# Nanobody substitutions against a YceI-like protein

The target is a lipid/polyisoprenoid-binding YceI-like domain-containing protein from Pseudomonadota.

Target sequence: MSPKLFLILATLTFLVSAQQQPSLGHLNKALLKNYSFVERSLDPTGLKIEESRGEILFNAAGFTVNISTPFKERYEVTQERVTILDIDLNQSRIINLEDVDSIFIKALLNGIDDQSPNYEVSLTQPNILTLRPIDNSSNIDFIFNKEILGAIRYKDNLQIEHSIELTEL

Starting nanobody, numbered sequentially: QVQLVESGGGLVQAGGSLRLSCAASGYTDLISYTGWYRQAPGKERELVAGIFIRSGSTYYADSVKGRFTISRDNAKNTVYLQMNSLKPEDTAVYYCAAQIPFLLGLSYWGQGTQVTVSS

Backbone model:
């Protein structure tokens, strides 16, 4: 194999590898799509405690979560408020978003900005973009299959790990 | 807003029992999960027991399985931790914490109640 042919193969391999890495642009576009999901709550040892299934619908105004199992619930999150609807019990509640102190919610609502003073974003593995809050709350992992967002993982401040597996609708 | 008030702590001899209570007020219909946590001096806060309110699914740390029982009284918006066969190693400040829908990451903590188990 000639030195020129080897150099061309090496550069092609490098370009293909770079195209498979998720970018902040891929993440922010993914947060404008619709998904079915499976969420699993895990104890500190990694054993499943509970599972829920439903849809998560992202758009520029916010996001909506429709839980179908084990109980039917709807969560509507906007810049102004969170509306919580327990469909099985036909009950609702509204919480002002200003009363919700969560970097996770703000990232999902506003998209992710690498210039934010509130968190850092980095590629912690070839397929994982990690949001690290400055306030030392737990990291949020956005896990990709190539350019497609496949999962979100984070540990809440109650030490419950949440694994949300997403399938694009 | 959710407020949590723990009670039932105190001094007890090894082998004894205590029942802790976590009374919730405010937006209690939104609580999806309640857990008991403990922090001994110089240690990290650890999850001891938890309950998912609607399903009734429970969790226990290995160190307390068979000795502690978490339960709930829906009518009183109160979660209990029955602690039996207490050991000196169970000495800690015990906290309850509640979660309003886990996707929102909202959690509330009580101020804690001291449990001291003497040898």
């Amino acid at each position: 194999m000639s030195p020129k042919l080897f150099l061309i193969l090496a550069t092609l391999t490098f370009l293909v590898s770079a195209q498979q890495q998720p970018s902040l642009g891929h993440l922010n576009k993914a947060l404008l799509k619709n998904y079915s999901f499976v969420e699993r709550s895990l104890d500190p040892t990694g054993l499943k405690i509970e599972e829920s299934r439903g849809e998560i619908l992202f758009n520029a105004a916010g996001f909506t979560v429709n839980i179908s199992t084990p109980f039917k619930e709807r969560y509507e999150v906007t810049q102004e408020r969170v509306t919580i609807l327990d469909i099985d019990l036909n009950q609702s509640r509204i919480i002002n978003l200003e009363d919700v102190d969560s970097i996770f919610i703000k990232a999902l609502l506003n998209g992710i900005d690498d210039q934010s003073p509130n968190y850092e974003v980095s590629l912690t593995q070839p397929n994982i973009l990690t949001l690290r809050p400055i306030d030392n709350s737990s990291n949020i992992d956005f896990i990709f299959n190539k350019e497609i967002l496949g999962a979100i993982r984070y540990k809440d401040n109650l030490q419950i790990e949440h694994s949300i597996e997403l399938t694009e609708l | 807003q959710v407020q949590l008030v723990e009670s039932g702590g105190g001094l007890v001899q090894a082998g004894g029992s205590l029942r802790l209570s976590c009374a919730a007020s405010g937006y209690t219909d939104l609580i999806s999960y309640t857990g008991w946590y403990r922090q001994a001096p110089g240690k990290e806060r650890e999850l001891v027991a938890g309950i998912f309110i609607r399903s009734g699914s429970t969790y226990y740390a290995d160190s307390v399985k068979g000795r502690f029982t978490i339960s709930r009284d829906n009518a009183k918006n109160t979660v209990y931790l029955q602690m039996n066969s207490l050991k000196p190693e169970d000495t800690a400040v015990y906290y309850c914490a509640a979660q309003i829908p886990f996707l929102l990451g909202l959690s509330y903590w009580g101020q804690g109640t001291q449990v001291t188990v003497s040898s």

All structures, and all judgments of whether binding rises, falls or holds, are computed rather than measured.

## Step 1: isoleucine in place of Arg54

Isoleucine in place of the binder's Arg54 appears highly unfavorable to predicted binding. This CDR2 arginine contacts target Phe71 and forms salt bridges with Glu73, Asp86 and Asp88, which isoleucine cannot do. The variant cannot be placed reliably, so lost charge pairing is only a plausible explanation. Arg54 stays.

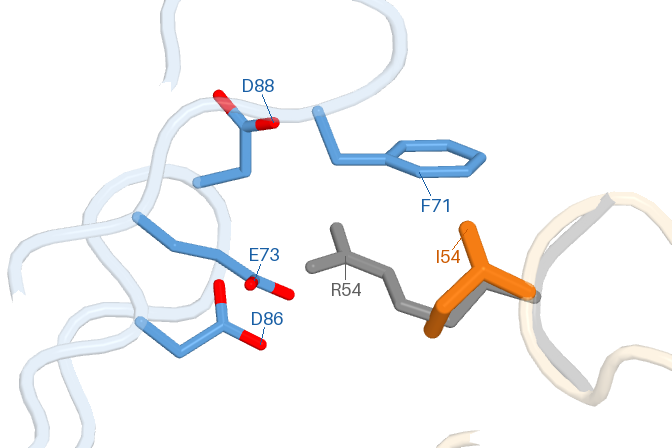
Isoleucine replacing Arg54, overlaid on the earlier pose near target Phe71, Glu73, Asp86 and Asp88, with the old side chain gray, the new orange and target residues blue. Throughout, dashed lines are the polar contacts of just the one model drawn; the text follows the consensus of the predictions, so the two can differ.

## Step 2: methionine in place of Phe102, isoleucine in place of Leu106

The predicted affinity of this double CDR3 variant comes out ahead of the baseline. Phe102 lies against target Glu39 and His162, with a backbone hydrogen bond to Tyr154, whereas methionine only grazes them. Ile106 keeps leucine's contact with target Val100 and adds Val82 and Ile105, suggesting a better hydrophobic fit. Neither substitution can be credited alone, and both are carried forward.

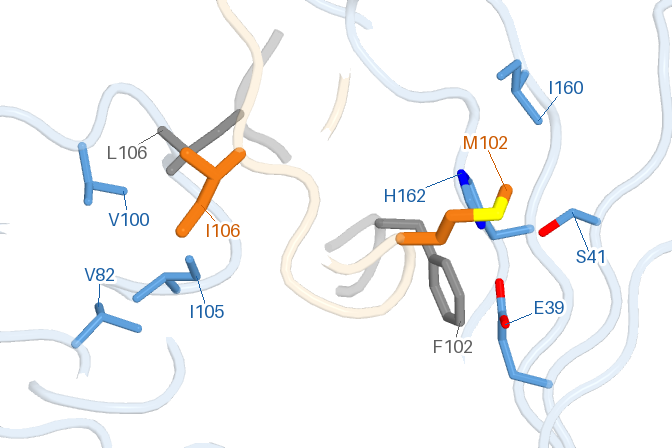
Methionine at 102 and isoleucine at 106, with target Glu39, Val82, Val100, Ile105 and His162.

## Step 3: glycine in place of Ser107

The Gly107 variant shows reduced predicted binding. Serine, in CDR3, hydrogen-bonds to target Asn157 and touches Leu158, while glycine scarcely reaches either. Losing the side chain may also loosen the loop. Serine is retained.

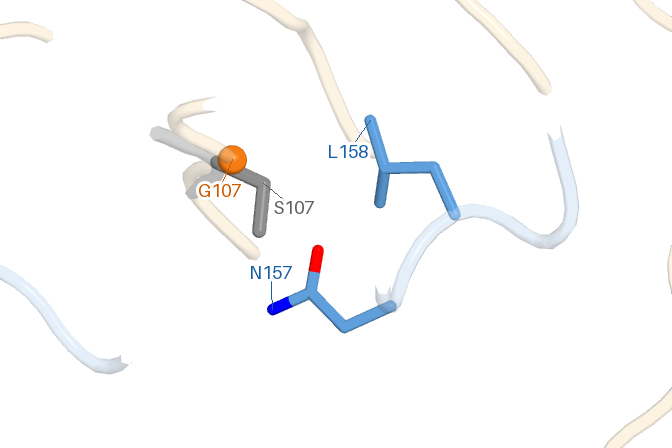
Glycine replacing Ser107, beside target Asn157 and Leu158.

## Step 4: alanine in place of Gly105

Alanine at CDR3 position 105 is predicted to favor binding. Glycine only brushes target Tyr154, whereas alanine rests against Asp156, and binder Met102 gains contact with target Glu51. The methyl group probably fills a small space and restrains the backbone. This variant becomes the baseline.

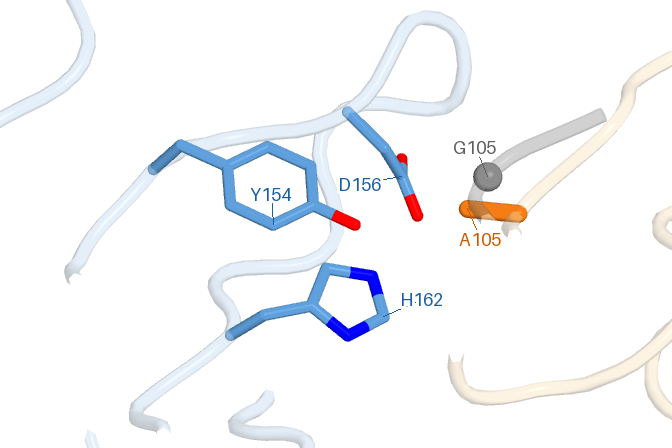
Alanine replacing Gly105, near target Tyr154, Asp156 and His162.

## Step 5: phenylalanine in place of Met102

With phenylalanine restored at 102, predicted affinity falls far behind the baseline. Methionine here lies along target Glu50, Glu51 and Ser52, but the ring turns to Val65 and Ile67. Binder Leu103 loses Val65, and Leu104 loses Phe63. The rigid ring may displace its neighbors where flexible methionine accommodates them. Met102 stays.

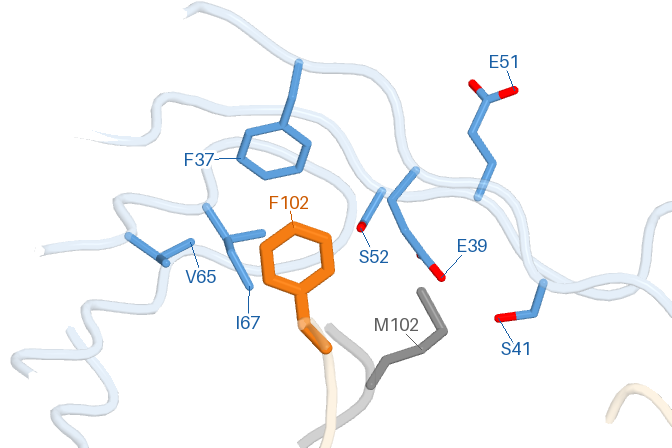
Phenylalanine replacing Met102, with target Glu51, Ser52, Val65 and Ile67.

## Step 6: lysine in place of Ala105

The Lys105 variant shows sharply reduced predicted binding. Lysine trades alanine's contact with target Asp156 for Tyr154, without forming a salt bridge. Binder Tyr27 and Leu30 also lose contacts, suggesting that a long, charged side chain here shifts the whole nanobody. Alanine is kept.

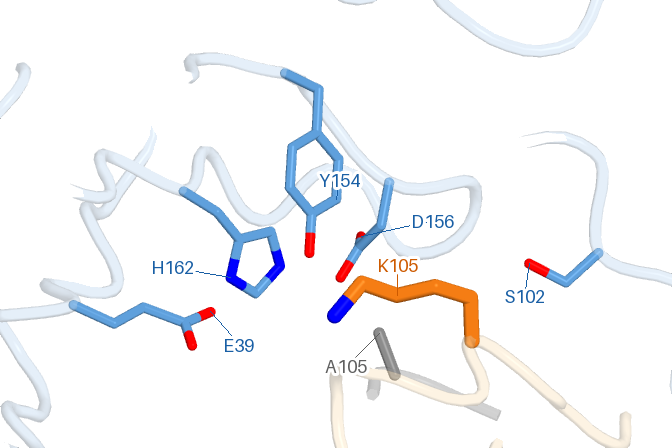
Lysine replacing Ala105, near target Tyr154 and Asp156.

## Step 7: methionine in place of Ser57

Methionine at CDR2 position 57 seems inconsequential for predicted binding. It settles against target Ile49, which serine hardly reaches, but binder Leu47 loses target Pro44 and Phe52 loses Ser41. Gains and losses may cancel, and the baseline stands.

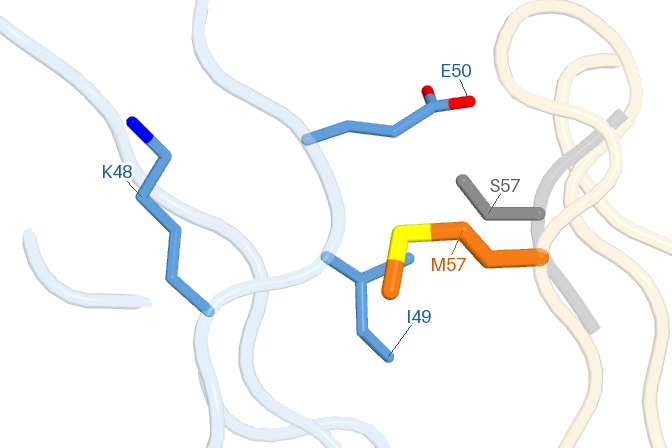
Methionine replacing Ser57, beside target Lys48, Ile49 and Glu50.

## Step 8: arginine in place of Ser107, asparagine in place of Tyr108

The predicted affinity of this CDR3 pair comes out far behind. Arginine contacts target Asn157 instead of serine's Leu158. Asparagine finds no stable partner, where tyrosine skims target Ile95. Binder Tyr27 also loses its hydrogen bond to the target's Ile94 backbone. The cost cannot be assigned to either substitution, and neither is kept.

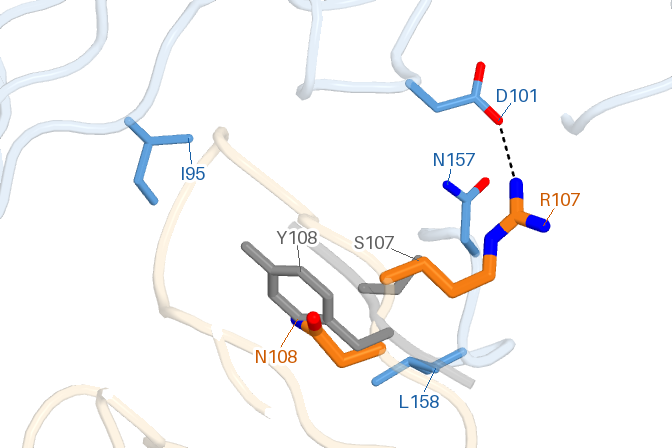
Arginine at 107 and asparagine at 108, with target Ile95, Asn157 and Leu158.

## Step 9: phenylalanine in place of Tyr33, leucine in place of Ile106

This variant shows greatly reduced predicted binding. In CDR1, phenylalanine preserves tyrosine's contacts with target Leu158 and Ile160. Leucine at 106 holds target Val100 but loses Val82 and Ile105. The contacts point toward position 106, although the substitutions are not tested separately. The baseline is unchanged.

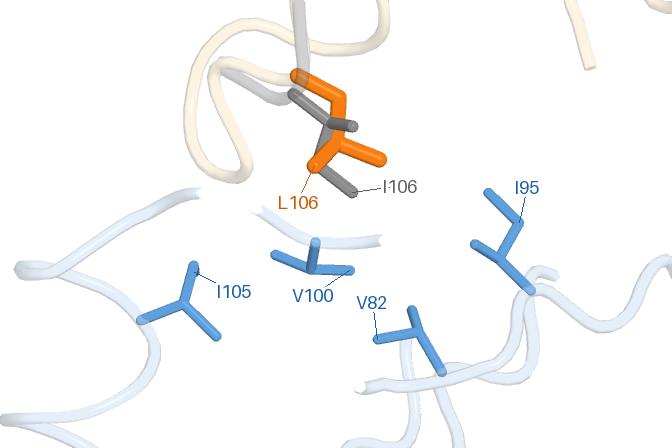
Leucine replacing Ile106, near target Val82, Val100 and Ile105.

## Step 10: leucine in place of Gln99

Leucine at CDR3 position 99 appears favorable to predicted binding. Glutamine hydrogen-bonds to target Asp156, while leucine lies against Asp156, Leu158 and Ile160. Binder Met102 also moves toward target Ser41 and His162. Covering the nonpolar side chains seems worth more than the hydrogen bond, and Leu99 joins the baseline.

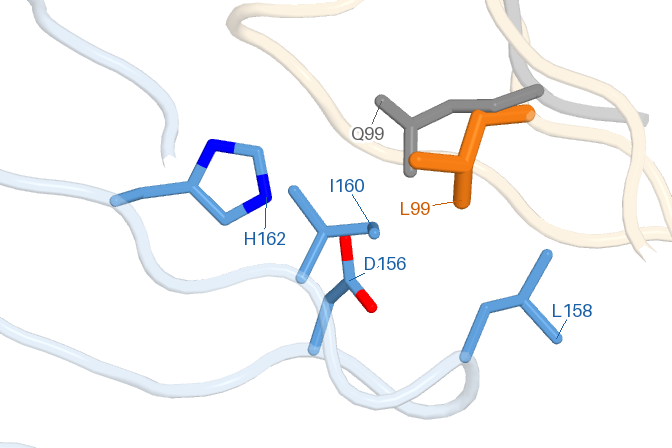
Leucine replacing Gln99, with target Asp156, Leu158 and Ile160.

## Step 11: valine in place of Leu30

The predicted affinity of the Val30 variant comes out about even. The shorter CDR1 side chain keeps target Arg93 but loses Ile84, a contact that seems dispensable here. Leucine remains.

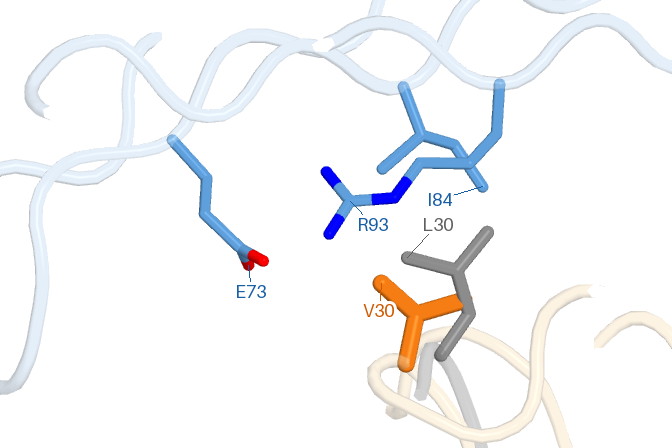
Valine replacing Leu30, near target Ile84 and Arg93.

## Step 12: valine in place of Ile53

The Val53 variant shows essentially unchanged predicted binding. Both side chains make only glancing contact with target Glu50, so this CDR2 position probably contributes little directly. Isoleucine remains.

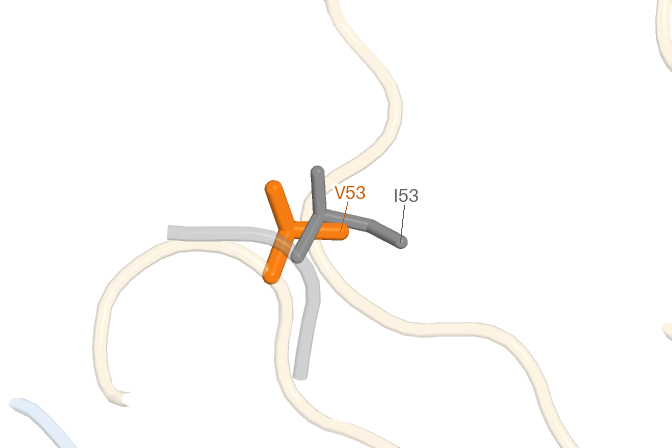
Valine replacing Ile53, with no target residue close enough to draw.

## Step 13: threonine in place of Tyr27

Threonine at CDR1 position 27 is predicted to be unfavorable to binding. It preserves contact with target Arg93 but loses tyrosine's hydrogen bond to the Ile94 backbone. Threonine also carries a hydroxyl, but presumably lacks the reach. Tyr27 stays.

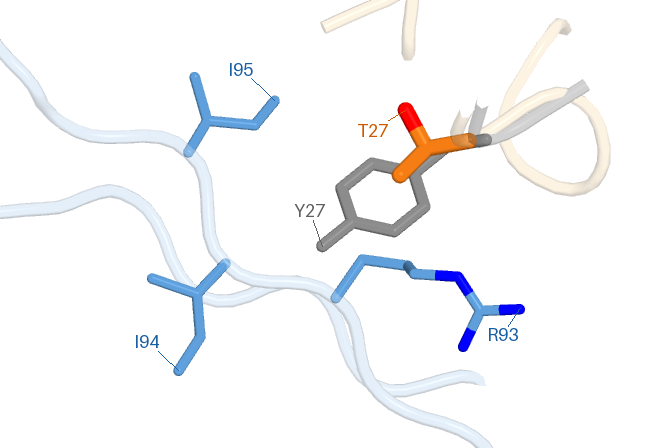
Threonine replacing Tyr27, beside target Arg93, Ile94 and Ile95.

## Step 14: threonine in place of Ser107

In predicted affinity, the Thr107 variant is roughly level with the baseline. It keeps serine's contact with target Leu158, touches Asn157 and forms a backbone-to-backbone hydrogen bond with Asp101. Either small hydroxyl-bearing residue seems adequate, and serine is retained.

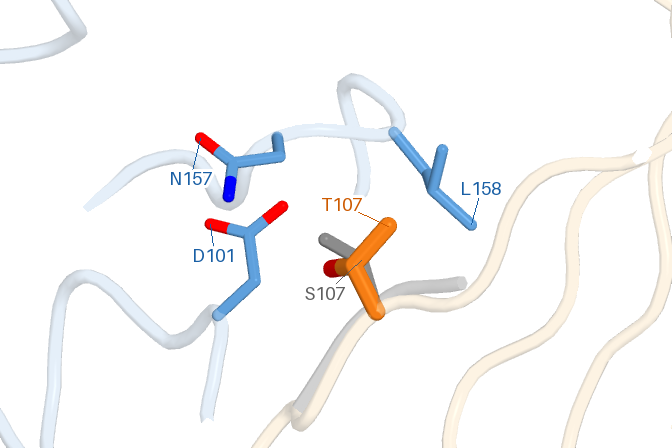
Threonine replacing Ser107, with target Asp101, Asn157 and Leu158.

## Step 15: valine in place of Tyr33

The Val33 variant shows improved predicted binding. Valine keeps tyrosine's contact with target Leu158 but loses Ile160. Meanwhile, binder Leu103 and Leu104 reach target Phe104, and the Leu104 backbone hydrogen-bonds to target Ser102. Removing the ring may let CDR3 seat more fully. Valine is carried forward.

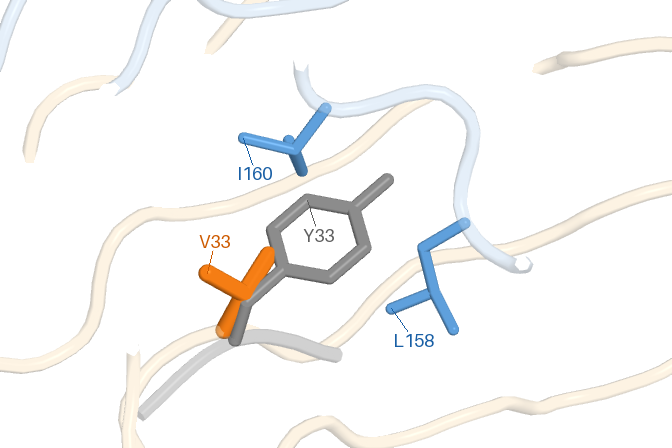
Valine replacing Tyr33, near target Leu158 and Ile160.

## Step 16: arginine in place of Ser55

Arginine at CDR2 position 55 seems to make little difference to predicted binding. Serine hydrogen-bonds to target Glu50, whereas arginine leans on Glu50, without a salt bridge, and bonds to the Ile49 backbone. One polar arrangement apparently stands in for another, and serine stays.

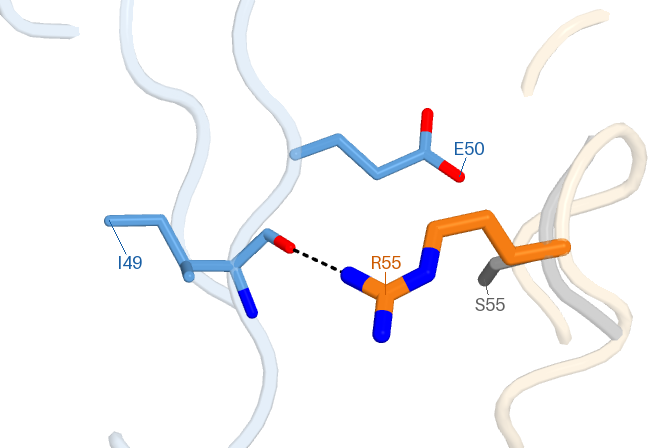
Arginine replacing Ser55, beside target Ile49 and Glu50.

## The resulting design

The best design is that of step 15, carrying Val33, Leu99, Met102, Ala105 and Ile106. It is predicted to bind far better than the starting nanobody, with a confidently modelled interface.

Final sequence: QVQLVESGGGLVQAGGSLRLSCAASGYTDLISVTGWYRQAPGKERELVAGIFIRSGSTYYADSVKGRFTISRDNAKNTVYLQMNSLKPEDTAVYYCAALIPMLLAISYWGQGTQVTVSS

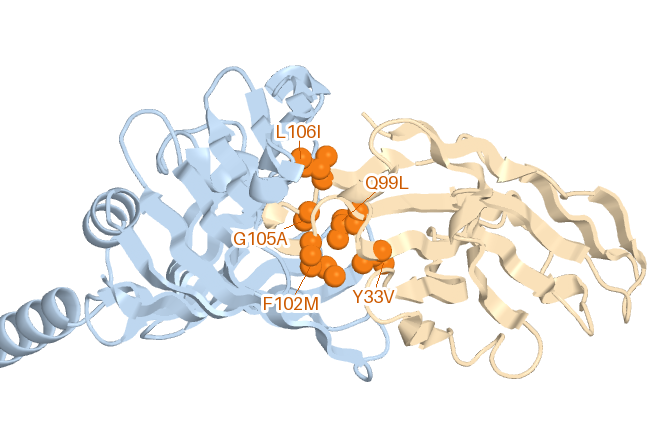
The final complex, with the target pale blue, the binder pale orange and side chains that differ from the start as orange spheres.

## What the predictions favor

The predictions favor a largely aliphatic CDR3. Binder Leu103 and Leu104, never varied, meet a hydrophobic target surface that includes Phe37, Phe63, Val65 and Phe104, while Ile106 meets Val82, Val100 and Ile105. Position 102 prefers flexible methionine to phenylalanine, and 105 prefers alanine to glycine or lysine. Target Leu158 is another focus, surrounded by binder Val33, Tyr37, Ala97, Leu99 and Trp109. There, leucine suits 99 better than glutamine, and valine suits 33 better than tyrosine.

Polar contacts complete the interface. Binder Tyr27 reaches the target's Ile94 backbone, Asp29 pairs with Arg93, and serine or threonine at 107 sits beside Asp101 and Asn157. Arginine is strongly preferred to isoleucine at 54, although the final model shows it against target Pro70 and Phe71 without its initial salt bridges.

Binder positions 30, 53, 55 and 57 tolerate the substitutions tried, without predicted gain. The changes to avoid are removing Arg54, shortening Tyr27, stripping the side chain from 107, and placing a ring at 102 or a long, charged side chain at 105.